# Designing a minibinder against a clan AA aspartic protease

The target was a clan AA aspartic protease from the Terrabacteria group, and the sequence used may represent one domain of the protein. The binding site spanned a short helix, several strands and neighboring loops.

Target sequence: MIEGSVNAAYEATIPLRLYGANSQAFGISVVVDTGFSEFLTLPPRLVAELELPFAYFGQAVLADDTEADFDVHHVTVLWDGRPRDVEVGAMGGTPLAGMRLLDQHTLTIDVENGGRVAIQAKAQ

The starting design was a helical minibinder of 86 residues.

Starting sequence: QPLSDAEFDSFYRLFVPQFSKWRRENPNASDEEIKAEFEKIVEDILKEDPKQKALSEEQKAEIRRLMEKKLKAKLAAFRKQKEAQQ

The two are predicted to dock like this:
């Protein structure tokens, strides 16, 4: 089970451990974003610092309806006690955890400042 | 003053579309050509874009350091992709 909290900005946050190119462990707080359908985004600065392997150029439609290319990288995360190799988009200032990372899990949020965030593997 | 994540993201959003377009137009470029164009785009943005031009020399140096790491990662990936096609 992964546990986190709702912050003062009403974002559902969880801790996430990443592993860089040299197996350096790095802990971050990520915002769970159910409107984001992929695995993960990280700030481009962090992607560079961790020297994450480049995969390909992705494309996204931004909030102002413009199209933007962004880099996609590979990263290993510690997810619910297990390492997972996932794709990460280098974009934005706030790390986001998307629906694909939550696959086969139940998300529970007590929506209030300081409320509990819980991510549990589905029974079955 | 240290470079913020938002300041680097602002630079990076200008960089990636230019380099990805060039890379699509130059699929057979050598590592040396890739490095040259990559570095040229970095310097052109830092020199010409009003927001990036206004950054301190320390902030610009940090952008260059981070972009050097990005270049190394891209060259490694492109080389592996080329080897896999042979």
């Amino acid at each position: 089970m992964i546990e986190g909290s709702v912050n003062a900005a009403y974002e559902a946050t969880i801790p996430l451990r990443l592993y860089g190119a040299n197996s350096q462990a790095f802990g971050i707080s990520v915002v769970v974003d159910t409107g984001f359908s992929e695995f993960l985004t990280l700030p481009p600065r962090l992607v560079a610092e961790l020297e994450l392997p480049f995969a390909y150029f992705g494309q996204a439609v931004l909030a102002d309806d413009t199209e933007a290319d962004f880099d996609v990288h590979h990263v290993t995360v510690l997810w619910d006690g297990r390492p997972r190799d996932v794709e990460v988009g280098a974009m934005g200032g706030t790390p986001l955890a998307g629906m694909r990372l939550l696959d086969q899990h139940t998300l529970t949020i007590d929506v209030e400042n300081g409320g509990r965030v819980a991510i549990q593997a589905k029974a079955q | 003053q240290p470079l913020s994540d938002a300041e680097f993201d602002s630079f990076y959003r200008l960089f990636v579309p230019q380099f990805s377009k060039w890379r699509r137009e130059n699929p057979n470029a050598s590592d040396e050509e890739i490095k040259a164009e990559f570095e040229k785009i970095v310097e052109d943005i830092l020199k010409e874009d009003p927001k990036q031009k206004a950054l301190s020399e320390e902030q610009k140096a940090e952008i260059r350091r981070l972009m050097e790491k990005k270049l190394k990662a891209k060259l490694a990936a492109f080389r592996k992709q080329k080897e896999a096609q042979q």

The binder's first helix lay across target residues Pro44, Gly92, Asp69 and Phe57. Its fourth helix ran from the target's Arg45, past Ala48, Glu49 and Glu51, to Phe54. Each candidate was made from the template, meaning the best design so far, and compared with it. All structures and outcomes here reflect a model's prediction of the interface, not laboratory measurements.

## The first helix and the amino terminus

The first candidate changed binder aspartate 9 to tyrosine and serine 20 to lysine, and was computed to be favorable. Tyr9 kept the aspartate's packing against target Pro44 and Gly92 and its hydrogen bond to the Gly92 backbone, while also reaching Met91. Lys20 stayed against target Phe57 and replaced the serine's hydrogen bond to Asp69 with a salt bridge. Broader nonpolar contact and charge pairing could each have helped, but their effects were not separated. This candidate became the template.

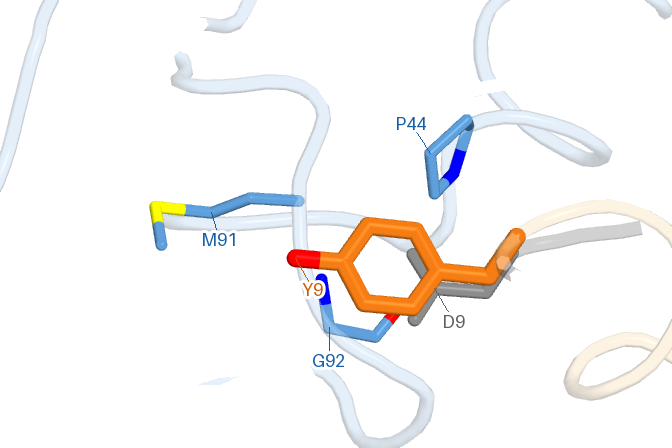
Binder aspartate 9 to tyrosine beside target Pro44, Met91 and Gly92, with the old side chain in gray, the new one in orange and target residues in blue. Each close-up shows one of several predicted models, with close polar atoms joined by dashes; the description keeps to bonds found in a majority of the models.

Changing tyrosine 9 to phenylalanine and lysine 20 to phenylalanine was computed to be strongly unfavorable. Phe9 touched the same target residues but made no hydrogen bond to Gly92. Phe20 lay against target Phe57 and Asp69, putting a nonpolar ring beside a carboxylate that had been paired with lysine. Either change could have contributed, and both were discarded.

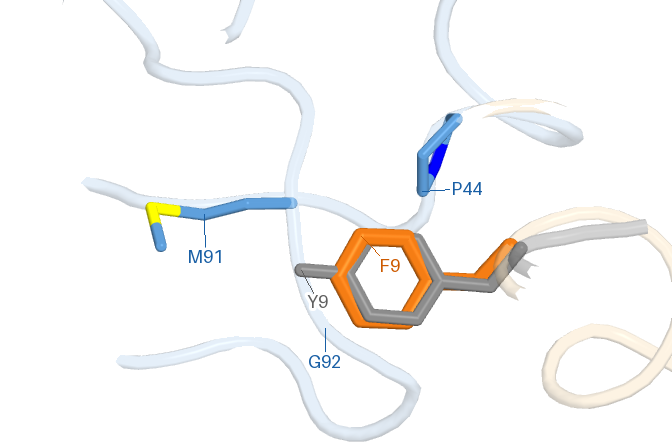
Binder tyrosine 9 to phenylalanine, with target Pro44, Met91 and Gly92.

At the binder's amino terminus, glutamine 1 to asparagine was computed to be neutral. Both amides formed a hydrogen bond to target Arg45, so the shorter side chain apparently served equally well. Like every neutral candidate, it left the template unchanged.

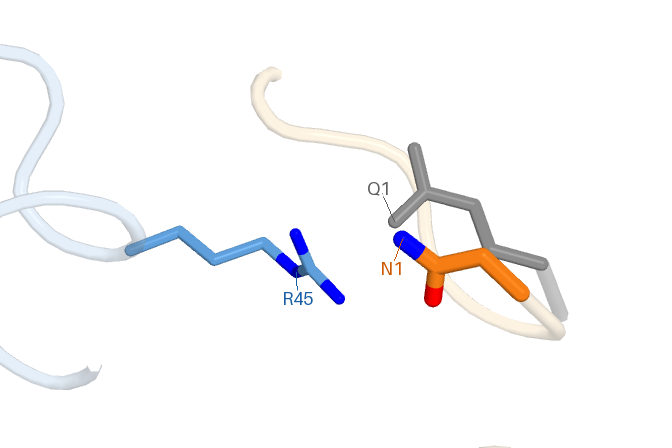
Binder glutamine 1 to asparagine, with target Arg45.

Serine 10 to glutamine, combined with lysine 20 to serine, made no appreciable computed difference. Neither residue at position 10 had a stable contact with the target. Ser20 still touched target Phe57 but gave up the salt bridge to Asp69. That bridge therefore seemed dispensable, and its loss alone was unlikely to explain the cost of the paired phenylalanines.

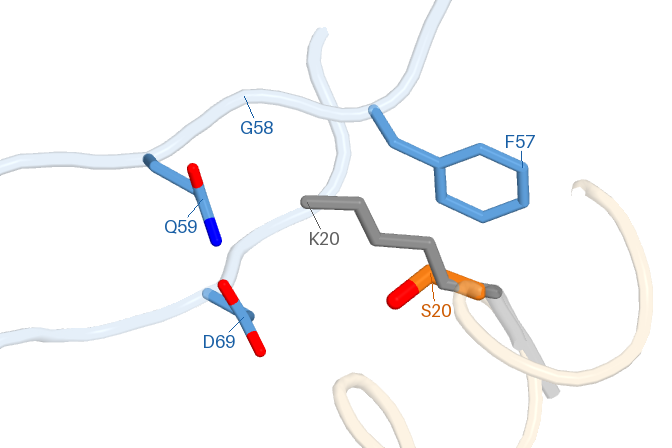
Binder lysine 20 to serine, with target Phe57, Gly58, Gln59 and Asp69.

## The fourth helix and the surroundings of Arg45

Binder lysine 70 to glutamate was computed to be favorable. The lysine had formed a salt bridge with target Asp71, whereas the glutamate placed a like charge near it, which would ordinarily be a penalty. Elsewhere, binder Asp5 gained contact with target Pro43, and binder Tyr12 exchanged its hydrogen bond to the Ala90 backbone for one to the Asp71 side chain. Similar shifts had appeared in neutral candidates, however, so the contacts did not explain the gain. Glu70 was carried into the new template.

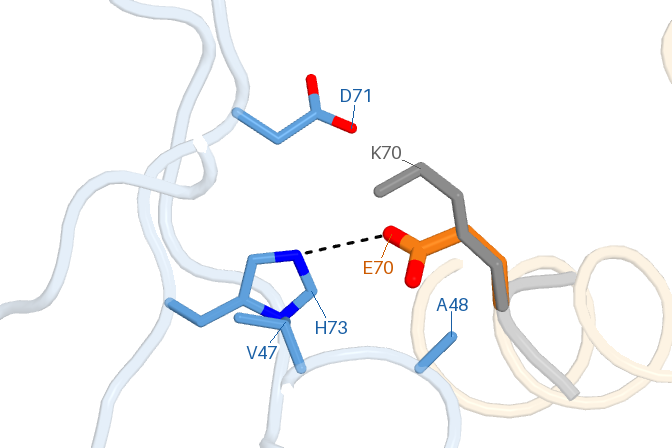
Binder lysine 70 to glutamate, with target Val47, Ala48, Asp71 and His73.

In the binder's opening loop, serine 4 to threonine was computed to be neutral. Both residues only grazed target Arg45, leaving the added methyl group little to act on.

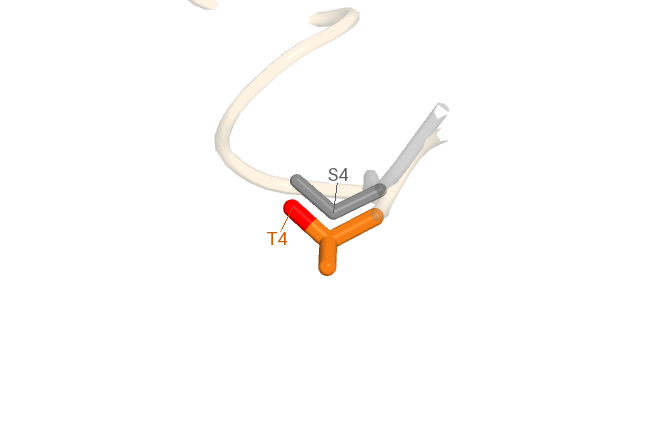
Binder serine 4 to threonine, with no target residue near enough to be drawn.

The next candidate paired arginine 65 to glutamate with phenylalanine 78 to leucine and was computed to be unfavorable. Arg65 had formed a salt bridge with target Glu49, although it also sat near the like charge of Arg45. Phe78 had rested on target Phe54. Neither replacement held a stable contact, and the salt bridge from binder Lys69 to target Glu51 disappeared too. Lost charge pairing, lost aromatic packing or both may have been responsible, and the template was retained.

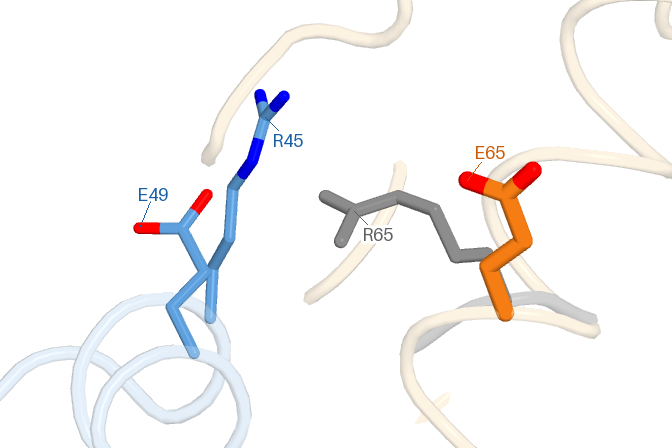
Binder arginine 65 to glutamate, with target Arg45 and Glu49.

On its own, lysine 69 to glutamate was computed to be strongly unfavorable. Binder Lys69 had lain against target Ala48 and Glu51 and formed a salt bridge with the latter. With glutamate there, the model could not place the binder reliably, so no new contacts could be assigned. Repulsion from the acidic patch of Glu49 and Glu51 was a reasonable inference. The mutation was dropped, having shown that the same charge reversal could have opposite effects at adjacent positions.

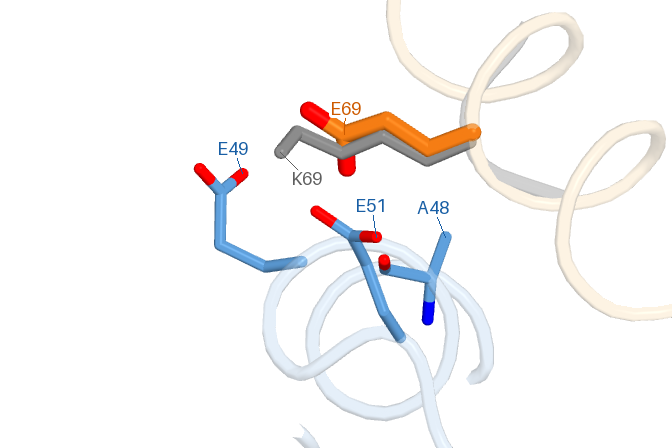
Binder lysine 69 to glutamate, overlaid on the template's pose, with target Ala48, Glu49 and Glu51.

## The rim and the outer surfaces

Proline 17 to threonine together with glutamine 81 to leucine was computed to be neutral. The threonine hydroxyl made a hydrogen bond to target Asp69, which the proline had simply rested against. Gln81 had only brushed target Ala55, and Leu81 found no lasting partner. A new hydrogen bond need not add much when its groups could otherwise bond with water.

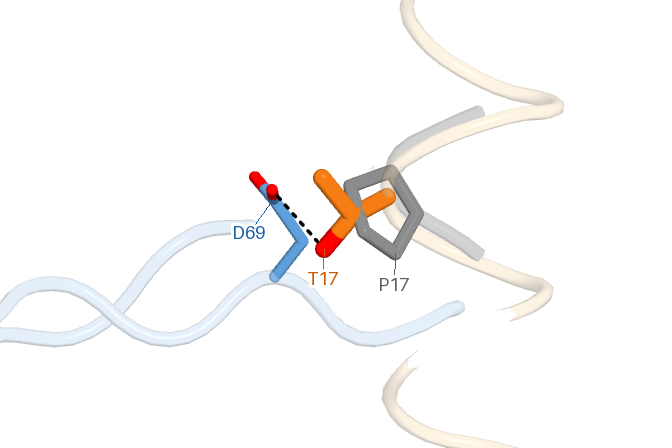
Binder proline 17 to threonine, with target Asp69.

For binder glutamate 58 to alanine, the computed outcome was essentially unchanged. Neither side chain engaged the target, consistent with a position outside the interface.

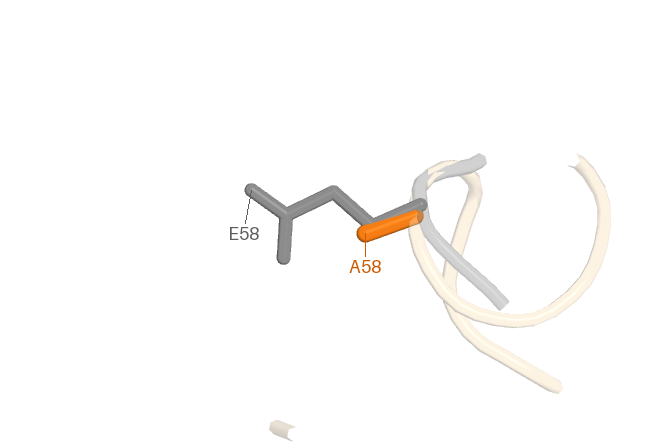
Binder glutamate 58 to alanine, with no target residue within drawing range.

Arginine 13 to methionine was likewise computed to be neutral. The arginine had no persistent contact in this template, and the methionine merely skimmed target Asp69. Binder Asp5 traded its contact with target Pro43 for a salt bridge to Arg45, without evident benefit.

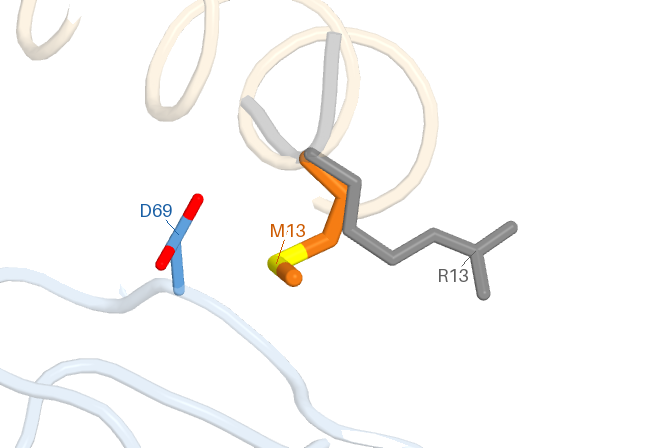
Binder arginine 13 to methionine, with target Asp69.

Lysine 40 to arginine and lysine 53 to serine, made together, had no clear computed effect. These positions lay in the binder's second and third helices and did not engage the target before or after mutation.

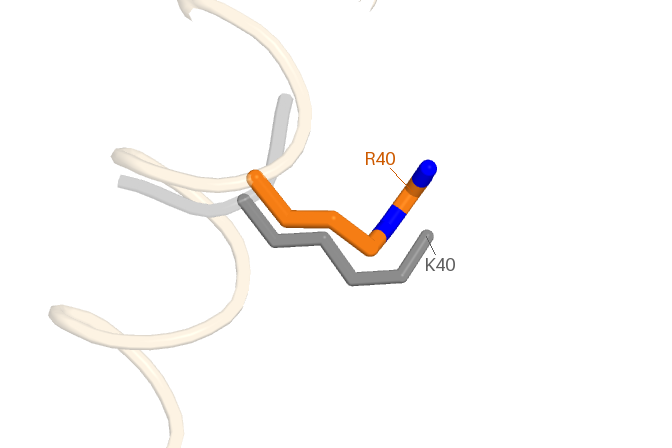
Binder lysine 40 to arginine, with no target residue close enough to show.

## The surfaces facing Pro44 and Phe54

A candidate carrying tyrosine 12 to methionine and alanine 73 to valine was computed to be favorable. Tyr12 had touched target Pro44 and Ala90 and made hydrogen bonds to the backbone and side chain of Asp71. Met12 kept only the Pro44 contact. Ala73 had scarcely reached target Leu52 and Phe54, whereas the larger Val73 packed against Glu51. The flexible methionine or the added bulk of valine may have improved the fit, though neither was tested alone. The tyrosine's hydrogen bonds were evidently not required, and both mutations entered the template.

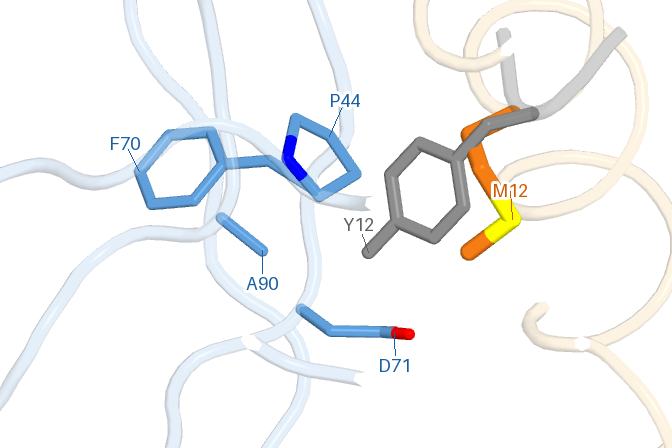
Binder tyrosine 12 to methionine, with target Pro44, Phe70, Asp71 and Ala90.

Lysine 74 to proline with phenylalanine 78 to tyrosine was computed to be strongly unfavorable. Both original residues had packed against target Phe54, and Lys74 had also formed a salt bridge with Asp71. Neither replacement maintained contact. Binder Ala77 lost Phe54 as well, and Gln81 lost a hydrogen bond to the target's Ala55 backbone. Proline lacks the backbone amide hydrogen that a helix needs, so it may have distorted this stretch, although the tyrosine could also have contributed. Neither was kept.

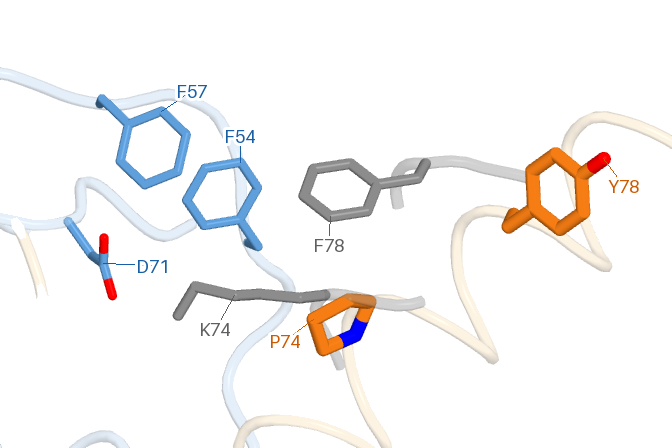
Binder lysine 74 to proline and phenylalanine 78 to tyrosine, with target Phe54, Phe57 and Asp71.

Aspartate 5 to asparagine plus arginine 13 to serine was computed to be strongly unfavorable, and the candidate was set aside. No dependable binding arrangement was predicted for it. In the template, Asp5 had touched target Pro43, while Arg13 had only glancing contact with Leu62, Thr66, Glu67 and Ala68. These modest contacts did not account for so large an effect, particularly as methionine had been tolerated at position 13 in an earlier template.

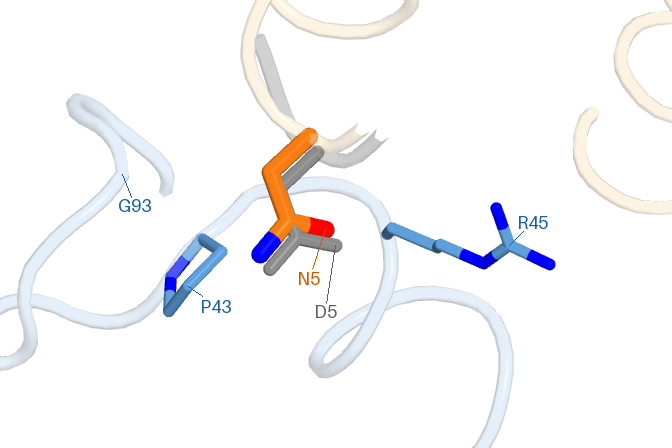
Binder aspartate 5 to asparagine, overlaid on the template's pose, with target Pro43, Arg45 and Gly93.

Combining aspartate 5 to phenylalanine with tyrosine 9 to glutamate was computed to be neutral. Phe5 kept the contact with target Pro43 and extended to Arg45. Glu9 lost Met91 but still touched Pro44 and Gly92, making a hydrogen bond to the Gly92 backbone that Tyr9 no longer made in this template. Gains and losses may have offset each other. Neither aspartate at position 5 nor a ring at position 9 appeared indispensable, and the template stood.

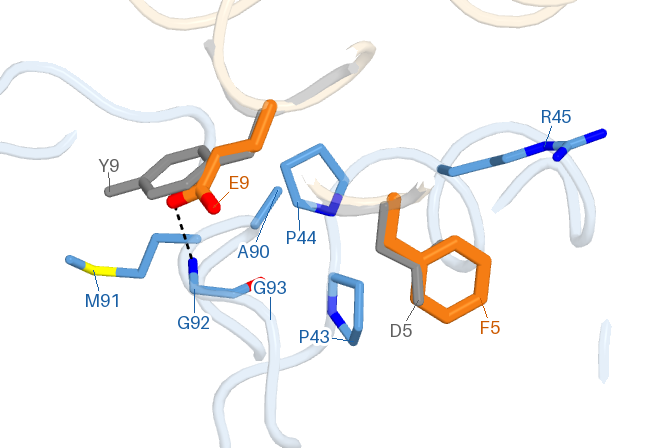
Binder tyrosine 9 to glutamate and aspartate 5 to phenylalanine, with target Pro43, Pro44, Arg45, Met91 and Gly92 among the residues drawn.

## The interface as a whole

The best design was the template that introduced Met12 and Val73 and had inherited Tyr9, Lys20 and Glu70. It was computed to be far more favorable than the starting design, and its interface was predicted with confidence.

Final sequence: QPLSDAEFYSFMRLFVPQFKKWRRENPNASDEEIKAEFEKIVEDILKEDPKQKALSEEQKAEIRRLMEKELKVKLAAFRKQKEAQQ

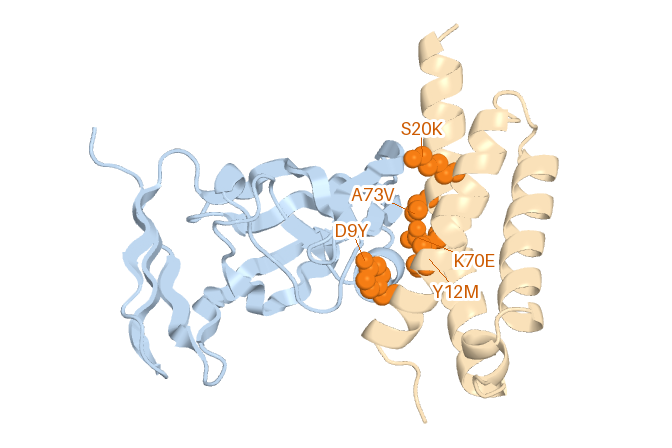
The whole final complex, with the target in pale blue, the binder in pale orange and side chains that differ from the start as orange spheres.

Along the binder's first helix, the predictions favored covering target Pro44 and the Met91 and Gly92 loop with Phe8, Tyr9 and Met12. Binder Val16, Phe19, Lys20 and Arg23 extended the interface over target Phe70, Asp69 and Phe57. Position 20 accepted lysine or serine, so its salt bridge appeared optional.

Along the fourth helix, the predictions favored positive side chains facing target Glu49 and Glu51, most clearly binder Lys69 and less certainly Arg65. Glutamate was preferred to lysine at position 70, despite nearby target Asp71. The favored arrangement also had Leu66 against target Ala48, Val73 against Glu51, and an unbroken helix presenting Lys74, Ala77 and Phe78 to Phe54.

The clearest change to avoid was a negative charge at binder position 69. The predictions also disfavored phenylalanines at both 9 and 20, Asn5 with Ser13, Glu65 with Leu78, and Pro74 with Tyr78, though these warnings applied to the pairs rather than to either member alone. Mutations at the amino terminus and on surfaces away from the target offered no predicted gain.